The target is the flagellar biosynthesis protein FlhA from Alphaproteobacteria.

Target sequence: MWVDEQNREEALFRGYTVVDPATVITTHLTEVIKDNMPELLSYAETQKLIDELSDEHKKMVEDMIPAQISMGGVQRVLQNLLTERVSIRDLATILEGVSEACGMTRNVTMITEHVRARLARQVSDMNVNDDNVIILLSLSPDWEQKFSAALVGQGDDRQLSMPPTQLQEFITQLRNAYERQAMMGEVPVLLTSPGIRPYVRSIIERFRPSTVVMSQNEIHPKAKIKTVGQV

Starting minibinder: DHFFEKLLDHIGDEFKEFRDAFLKNYDEIKSIIYEAIFGGLSLKEANKRIAKIMRENMTEEQYKKNLPVLLTLFEYIKYLKDMIGPR

Backbone model:
């Protein structure tokens, strides 16, 4: 909402939040950039990033692509990391993680989860509060079991199949837990087991997109944590 | 393709001079941004080139008016380079 300078001062006195046009535009630009960042990483740009690697890592890539994973597969792993705001600057570590995971799976989602675990220090550091502590809500054993049981399919086509009433129950319980923590001044990270993390996140993203979901493998051993509740 | 279209769509009529200058010089500005993020072009040089294009496509008064949006773009080219760019 745009106001002249005198009306802006009066609105602030009355407790209203008023922003000028530049602040509104820059706030929207921030979200546009962050939400669409993965689109910048085309196939061609992915190749360009790989071309800047050391000779040692270029040799690793030659042995891995296309034999274990396609260039498009690597692109998708990198885009998945960017979607969740995980920096891809440490491309060498990421590609080492991809190579390791390709020995166990061809599923890009699960390869991405392995890479996230290799980046645990970075993922943990992104999610500390001002006291350098990760505030956690854990996923209950009951919900862990329900999500695990809802995974159907084989290999690369695994999907979450959850009854609508069960999904609604989860979102209600999630929202209530987060409201209780907000009353205490906290915005916790939801902690899940590694096998379900991306599927739990995909559900939460639709209903509470600000929620960060971490797996236990992404908690760096030296990270300080505080569990404040359970969903 | 989609990224820059969305970026420009969020720039309102109050900052139309910025949007119009960007659109008029679309391929050049996009190339500068891509070279800053993925290539070897420094942020300082990228920002200098983009600022020059903007000054050449608007009056001094218009440039001053649109400066906050330009500075925000510079901050986010840095953010994108830090997230994506080669080490």
């Amino acid at each position: 909402m745009w106001v002249d300078e005198q009306n802006r001062e009066e609105a602030l006195f009355r407790g209203y939040t008023v922003v000028d046009p530049a602040t509104v535009i820059t706030t929207h630009l921030t979200e546009v950039i962050k939400d669409n960042m993965p689109e910048l990483l085309s196939y061609a740009e992915t190749q360009k990033l790989i071309d800047e690697l050391s000779d040692e890592h270029k040799k690793m890539v030659e042995d891995m692509i296309p034999a274990q994973i396609s260039m498009g597969g690597v692109q998708r792993v990198l885009q998945n990391l960017l979607t969740e705001r995980v920096s891809i600057r440490d491309l060498a570590t990421i590609l080492e993680g991809v190579s390791e995971a390709c020995g166990m799976t061809r599923n890009v989602t699960m390869i991405t989860e392995h890479v996230r675990a290799r980046l645990a220090r970075q993922v943990s550091d992104m999610n500390v509060n001002d006291d350098n502590v990760i505030i956690l809500l854990s996923l209950s054993p009951d919900w862990e079991q329900k999500f695990s049981a809802a995974l159907v399919g084989q290999g690369d086509d695994r999907q979450l199949s959850m009854p609508p009433t069960q999904l609604q129950e989860f979102i209600t319980q999630l929202r209530n837990a987060y409201e209780r923590q907000a009353m205490m001044g906290e915005v916790p990270v939801l902690l899940t087991s590694p096998g379900i993390r991306p599927y739990v996140r995909s559900i939460i993203e639709r209903f509470r997109p600000s929620t960060v979901v971490m797996s236990q493998n992404e908690i760096h051993p030296k990270a300080k944590i505080k569990t404040v509740g359970q969903v | 393709d989609h990224f820059f279209e969305k970026l420009l769509d969020h720039i309102g009529d109050e900052f139309k001079e910025f949007r119009d200058a960007f659109l008029k010089n679309y391929d050049e500005i996009k190339s500068i941004i891509y070279e800053a993020i993925f290539g070897g072009l420094s942020l300082k040089e990228a920002n200098k080139r983009i600022a020059k294009i903007m000054r050449e496509n608007m009056t001094e008064e218009q440039y001053k008016k649109n400066l906050p949006v330009l500075l925000t773009l510079f901050e986010y080219i840095k953010y994108l380079k830090d997230m994506i760019g080669p080490r």

All structures and outcomes here are computed rather than measured, with each effect judged by comparing predicted interfaces.

## Mutant 1: positions 6 and 82

What happens when the starting binder takes K to F at position 6 and D to L at position 82?

Prediction: Binding is far weaker. Originally, binder K6 hydrogen-bonds to target N36, and binder D82 forms a salt bridge with target R89. Neither hydrophobic replacement can make those side-chain bonds, but the mutant cannot be placed reliably on the target, so the cause is uncertain. The starting design remains the current lead.

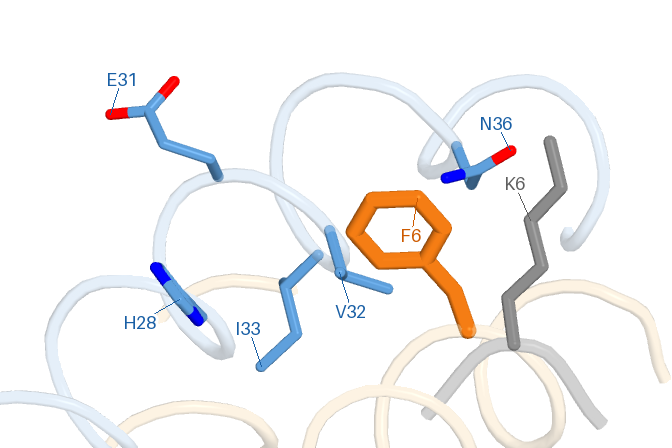
K to F at position 6, overlaid on the earlier pose near target V32 and N36, with the old side chain gray, the new one orange and target residues blue. Throughout, dashed lines are the polar contacts of just the one model drawn; the text follows the consensus of the predictions, so the two can differ.

## Mutant 2: position 48

Does K to E at binder position 48 make a difference?

Prediction: Binding is stronger, and this mutant becomes the current lead. The position lies in helix 3, where neither side chain keeps a consistent contact with the target, so the contacts do not explain the gain.

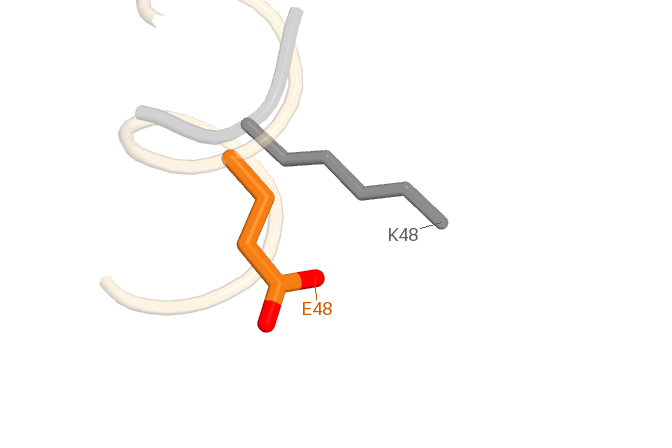
K to E at binder position 48, with no target residue near enough to draw.

## Mutant 3: positions 3 and 80

How does the binder fare with F to I at position 3 and L to E at position 80?

Prediction: Binding weakens, and both mutations are dropped. Binder F3 in helix 1 and L80 in helix 4 both rest against target I33, which neither replacement reaches. The glutamate also puts a charge beside the hydrophobic target residues M37 and L40. Either change could be responsible.

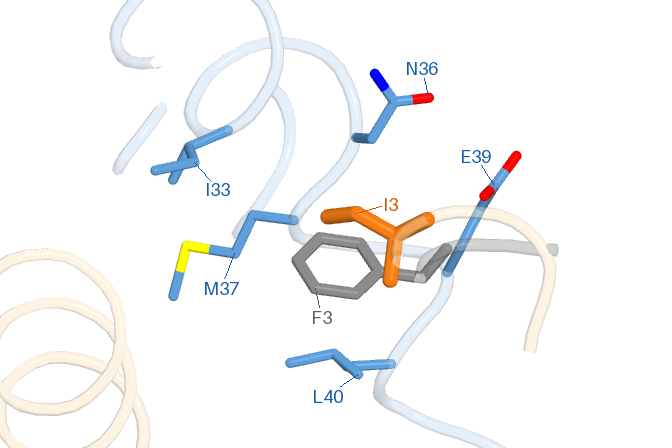
F to I at position 3, beside target I33, N36 and L40.

## Mutant 4: position 86

What about P to V at position 86, in the binder's tail?

Prediction: Binding is about the same, so proline stays. Valine keeps the contact with target L49 and trades target E52 for L91, while binder D82 loses its salt bridge. Either compact, nonpolar side chain seems able to cover this spot.

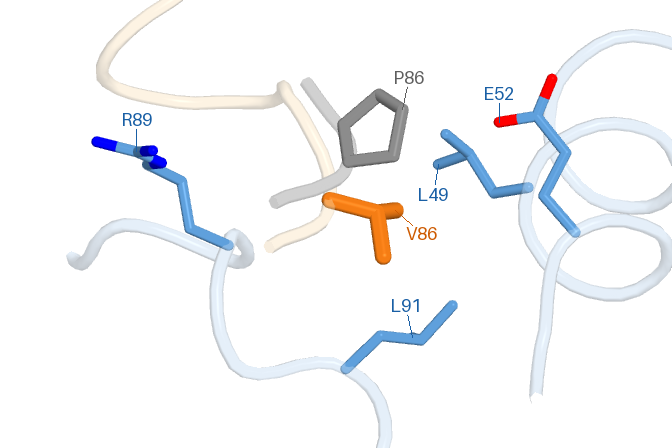
P to V at position 86, near target L49, E52 and L91.

## Mutant 5: position 83

What follows from M to Y at position 83, near the end of the binder's helix 4?

Prediction: Much weaker binding follows, and methionine is kept. It nestles among target M37, L82 and R85 to S87, with backbone hydrogen bonds to target S87 and I88. Tyrosine retains those bonds and adds one to target R89, but no longer touches target L82, and binder G85 loses its bond to R89. The rigid ring may be too bulky for the site.

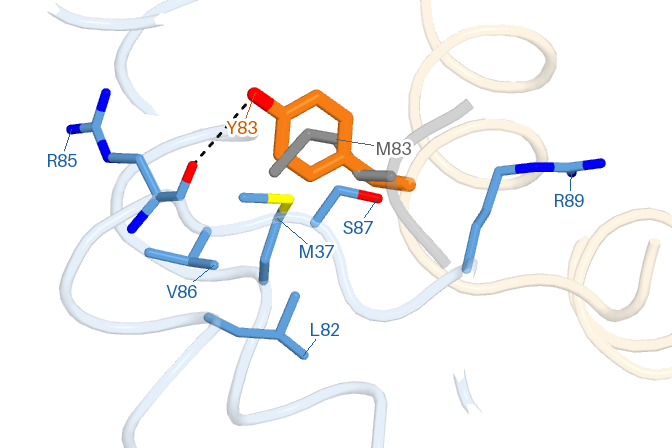
M to Y at position 83, among target M37, L82, S87 and R89.

## Mutant 6: positions 68 and 76

Suppose helix 4 takes P to T at position 68 and Y to D at position 76. What changes?

Prediction: The pair makes binding stronger, and both mutations join the current lead. Binder P68 lies against target A22, whereas threonine only grazes target T26. At position 76, aspartate gives up tyrosine's contact with target L29 but still hydrogen-bonds to T30 and touches I33. Elsewhere, binder V69 meets target T26, and binder E35 forms a salt bridge with target K48. Removing a proline or a large ring may let the helix settle better, though neither mutation is tested alone.

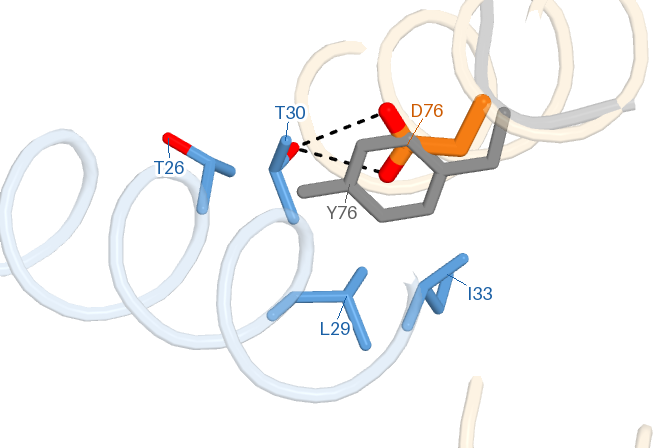
Y to D at position 76, facing target L29, T30 and I33.

## Mutant 7: position 34

Does Y to K at position 34, in the binder's helix 2, matter?

Prediction: There is little change in binding, and tyrosine is retained. Its ring lies against target L40 and E45, while lysine merely brushes E45 despite their opposite charges. The ring's packing appears dispensable.

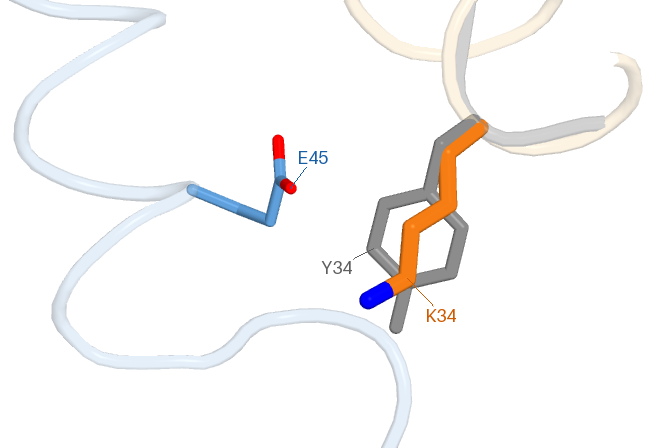
Y to K at position 34 beside target E45, with the old binder overlaid on the new pose.

## Mutant 8: positions 10 and 15

What is the effect of H to S at position 10 together with F to L at position 15?

Prediction: Binding comes out stronger, and both are carried forward. Binder H10 in helix 1 hydrogen-bonds to target H28 and the backbone of target I25 and L29; serine simply sits against H28 and V32. In the following loop, leucine keeps phenylalanine's contact with target I25 but not A22. The lost contacts do not explain the gain, though smaller side chains may fit this edge more easily.

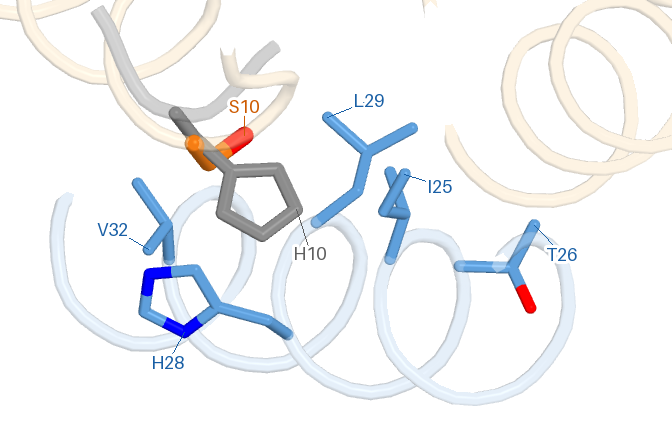
H to S at position 10, near target I25, H28, L29 and V32.

## Mutant 9: positions 10 and 76

How do S to N at position 10 and D to N at position 76 affect the binder?

Prediction: They leave binding weaker, so the current lead stands. Binder N10 adds a hydrogen bond to target H28, and binder N76 keeps aspartate's contacts with target T30 and I33. Binder F3, however, loses its backbone hydrogen bond to target E39. Extra bulk at 10 or lost charge at 76 might contribute; an added hydrogen bond is no guarantee of improvement.

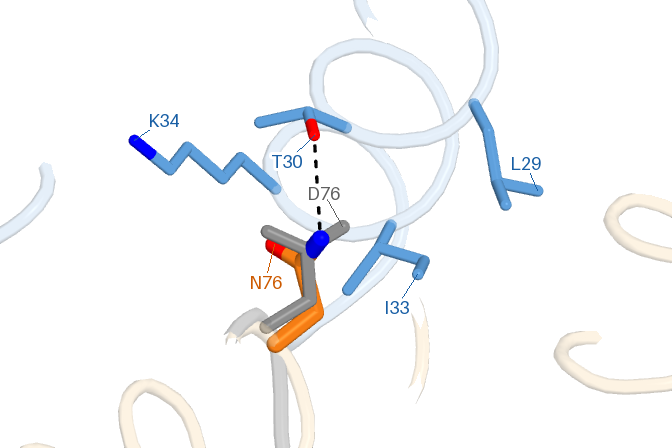
D to N at position 76, beside target T30 and I33.

## Mutant 10: positions 15 and 76

What if the binder takes L to W at position 15 and D to L at position 76?

Prediction: Weaker binding results, and neither is kept. Tryptophan, for all its size, still contacts only target I25. Leucine at 76 reaches target L29 but cannot hydrogen-bond to T30. That lost bond is a plausible cost, as is the large ring at 15.

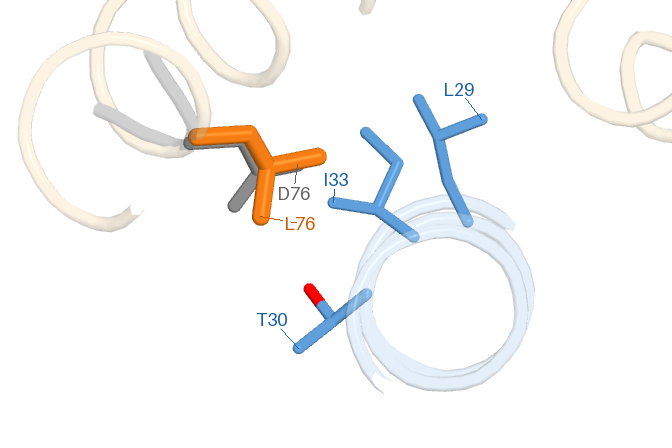
D to L at position 76 near target L29, T30 and I33, with the old binder overlaid on the new pose.

## Mutant 11: positions 83 and 87

Where do M to S at position 83 and R to G at position 87 leave the binder?

Prediction: Binding is essentially unchanged, and so is the current lead. Serine loses much of methionine's packing but keeps target M37 and the backbone bonds to target S87 and I88. The terminal glycine hardly reaches target R89, which the arginine lies against. Since serine and tyrosine at 83 both lose target L82, bulk looks a likelier explanation for mutant 5 than that missing contact.

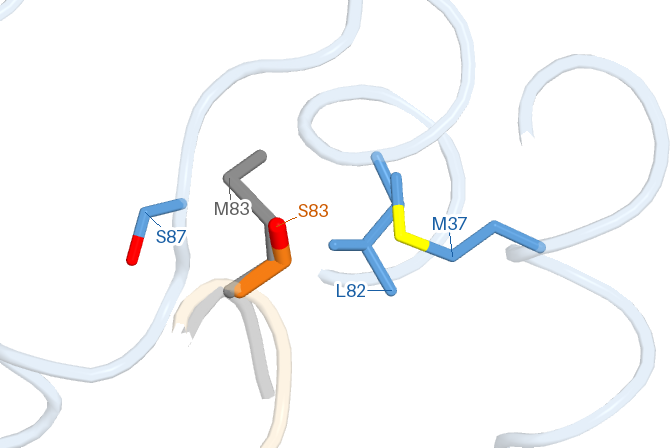
M to S at position 83 near target M37, L82 and S87, with the old binder overlaid on the new pose.

## Mutant 12: positions 80 and 86

What comes of L to Q at position 80 and P to N at position 86?

Prediction: Binding becomes far weaker, and both are discarded. Binder L80 spans target I33, M37 and L40, whereas glutamine touches only M37. Asparagine at 86 loses proline's hold on target L49, and binder F38 loses that contact too. Polar amides appear to be poor partners for this hydrophobic surface, in line with the glutamate at 80 in mutant 3.

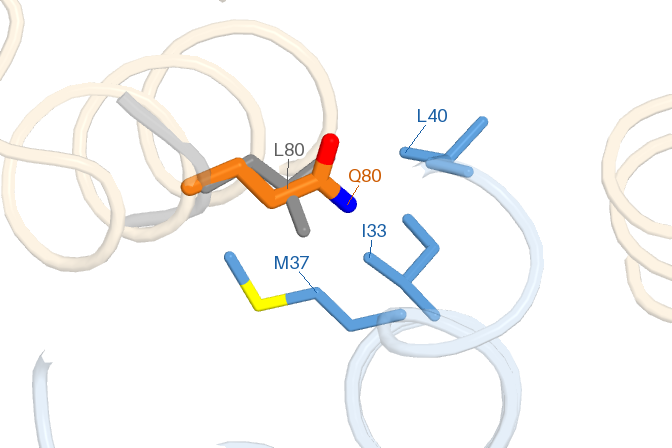
L to Q at position 80 near target I33, M37 and L40, with the old binder overlaid on the new pose.

## Mutant 13: positions 3 and 15

How does F to I at position 3 behave alongside L to Q at position 15?

Prediction: This combination gives weaker binding and is set aside. Binder I3 touches target I33, N36 and L40, as phenylalanine does, but lacks the backbone bond to target E39. Glutamine at 15 only skims target I25. Both mutants carrying I3 fall behind, which suggests a preference for the ring without isolating it.

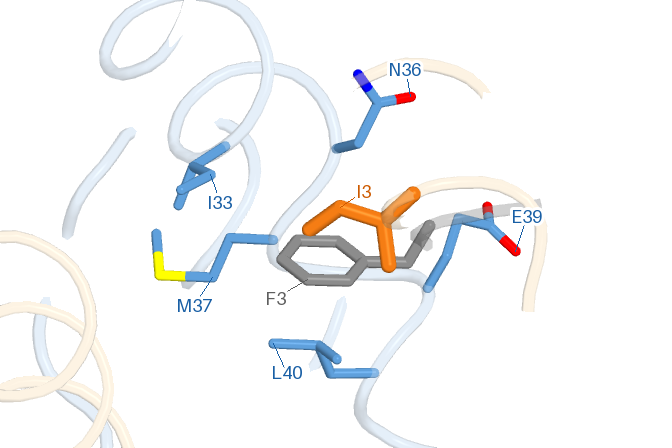
F to I at position 3, with target I33, N36, E39 and L40.

## Mutant 14: positions 4 and 14

What do F to V at position 4 and E to A at position 14 do?

Prediction: Binding is much weaker, so neither is adopted. In helix 1, valine loses phenylalanine's contact with target L40, and neighbouring binder F3 loses its backbone bond to target E39. In the loop, binder E14 only grazes target P21 and I25, while alanine rests on I25. The contacts point toward position 4, although the two effects cannot be separated.

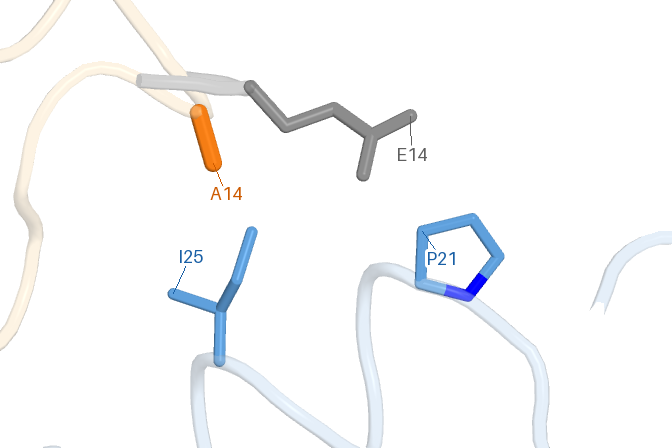
E to A at position 14, near target P21 and I25.

## Mutant 15: position 35

Does E to W at position 35, in the binder's helix 2, shift anything?

Prediction: Binding stays about level, and glutamate remains. Its earlier salt bridge to target K48 does not persist in the current lead, and tryptophan finds no lasting contact either, which may be why the swap matters little.

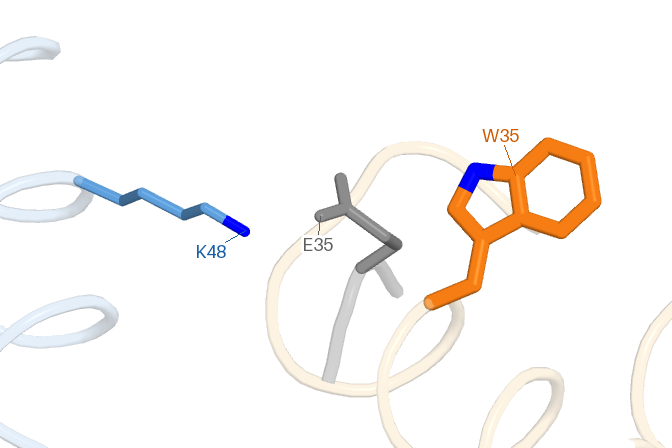
E to W at position 35, near target K48.

## What this target wants

The best design overall carries K to E at position 48, P to T at 68, Y to D at 76, H to S at 10 and F to L at 15. Its predicted binding is far stronger than the starting design's, and its interface is modelled with confidence.

Final sequence: DHFFEKLLDSIGDELKEFRDAFLKNYDEIKSIIYEAIFGGLSLKEANERIAKIMRENMTEEQYKKNLTVLLTLFEDIKYLKDMIGPR

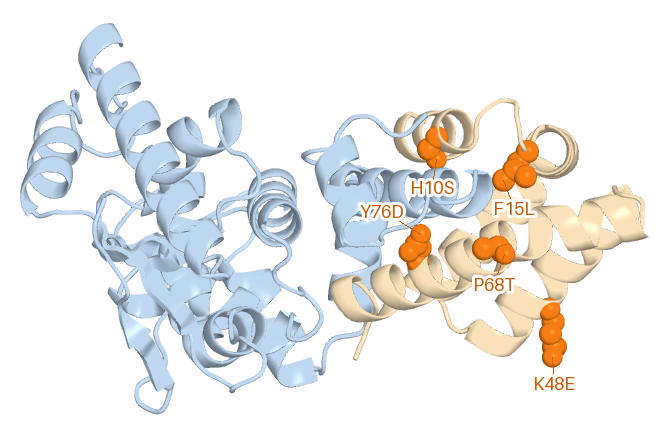
The final complex, with the target pale blue, the binder pale orange and side chains that differ from the start as orange spheres.

The predictions favor hydrophobic cover for target I33, M37, L40 and L49, supplied by binder F3, F4, L7, F38, L80 and I84, with proline or valine at 86. They also favor keeping the end of helix 4 against target S87 to R89, through backbone hydrogen bonds at binder positions 82, 83 and 85. Methionine suits position 83, and serine appears tolerated.

Along target I25 to V32, the preferred binder side chains are modest in size: serine at 10, leucine at 15 and, at 76, an aspartate that hydrogen-bonds to target T30. Glutamate at binder position 48 helps for reasons the contacts do not reveal.

The predictions argue against tyrosine at binder position 83. Less certainly, because these mutations come in pairs, they disfavor polar residues at 80, smaller side chains at 3 and 4, and hydrophobic replacements for binder K6 and D82.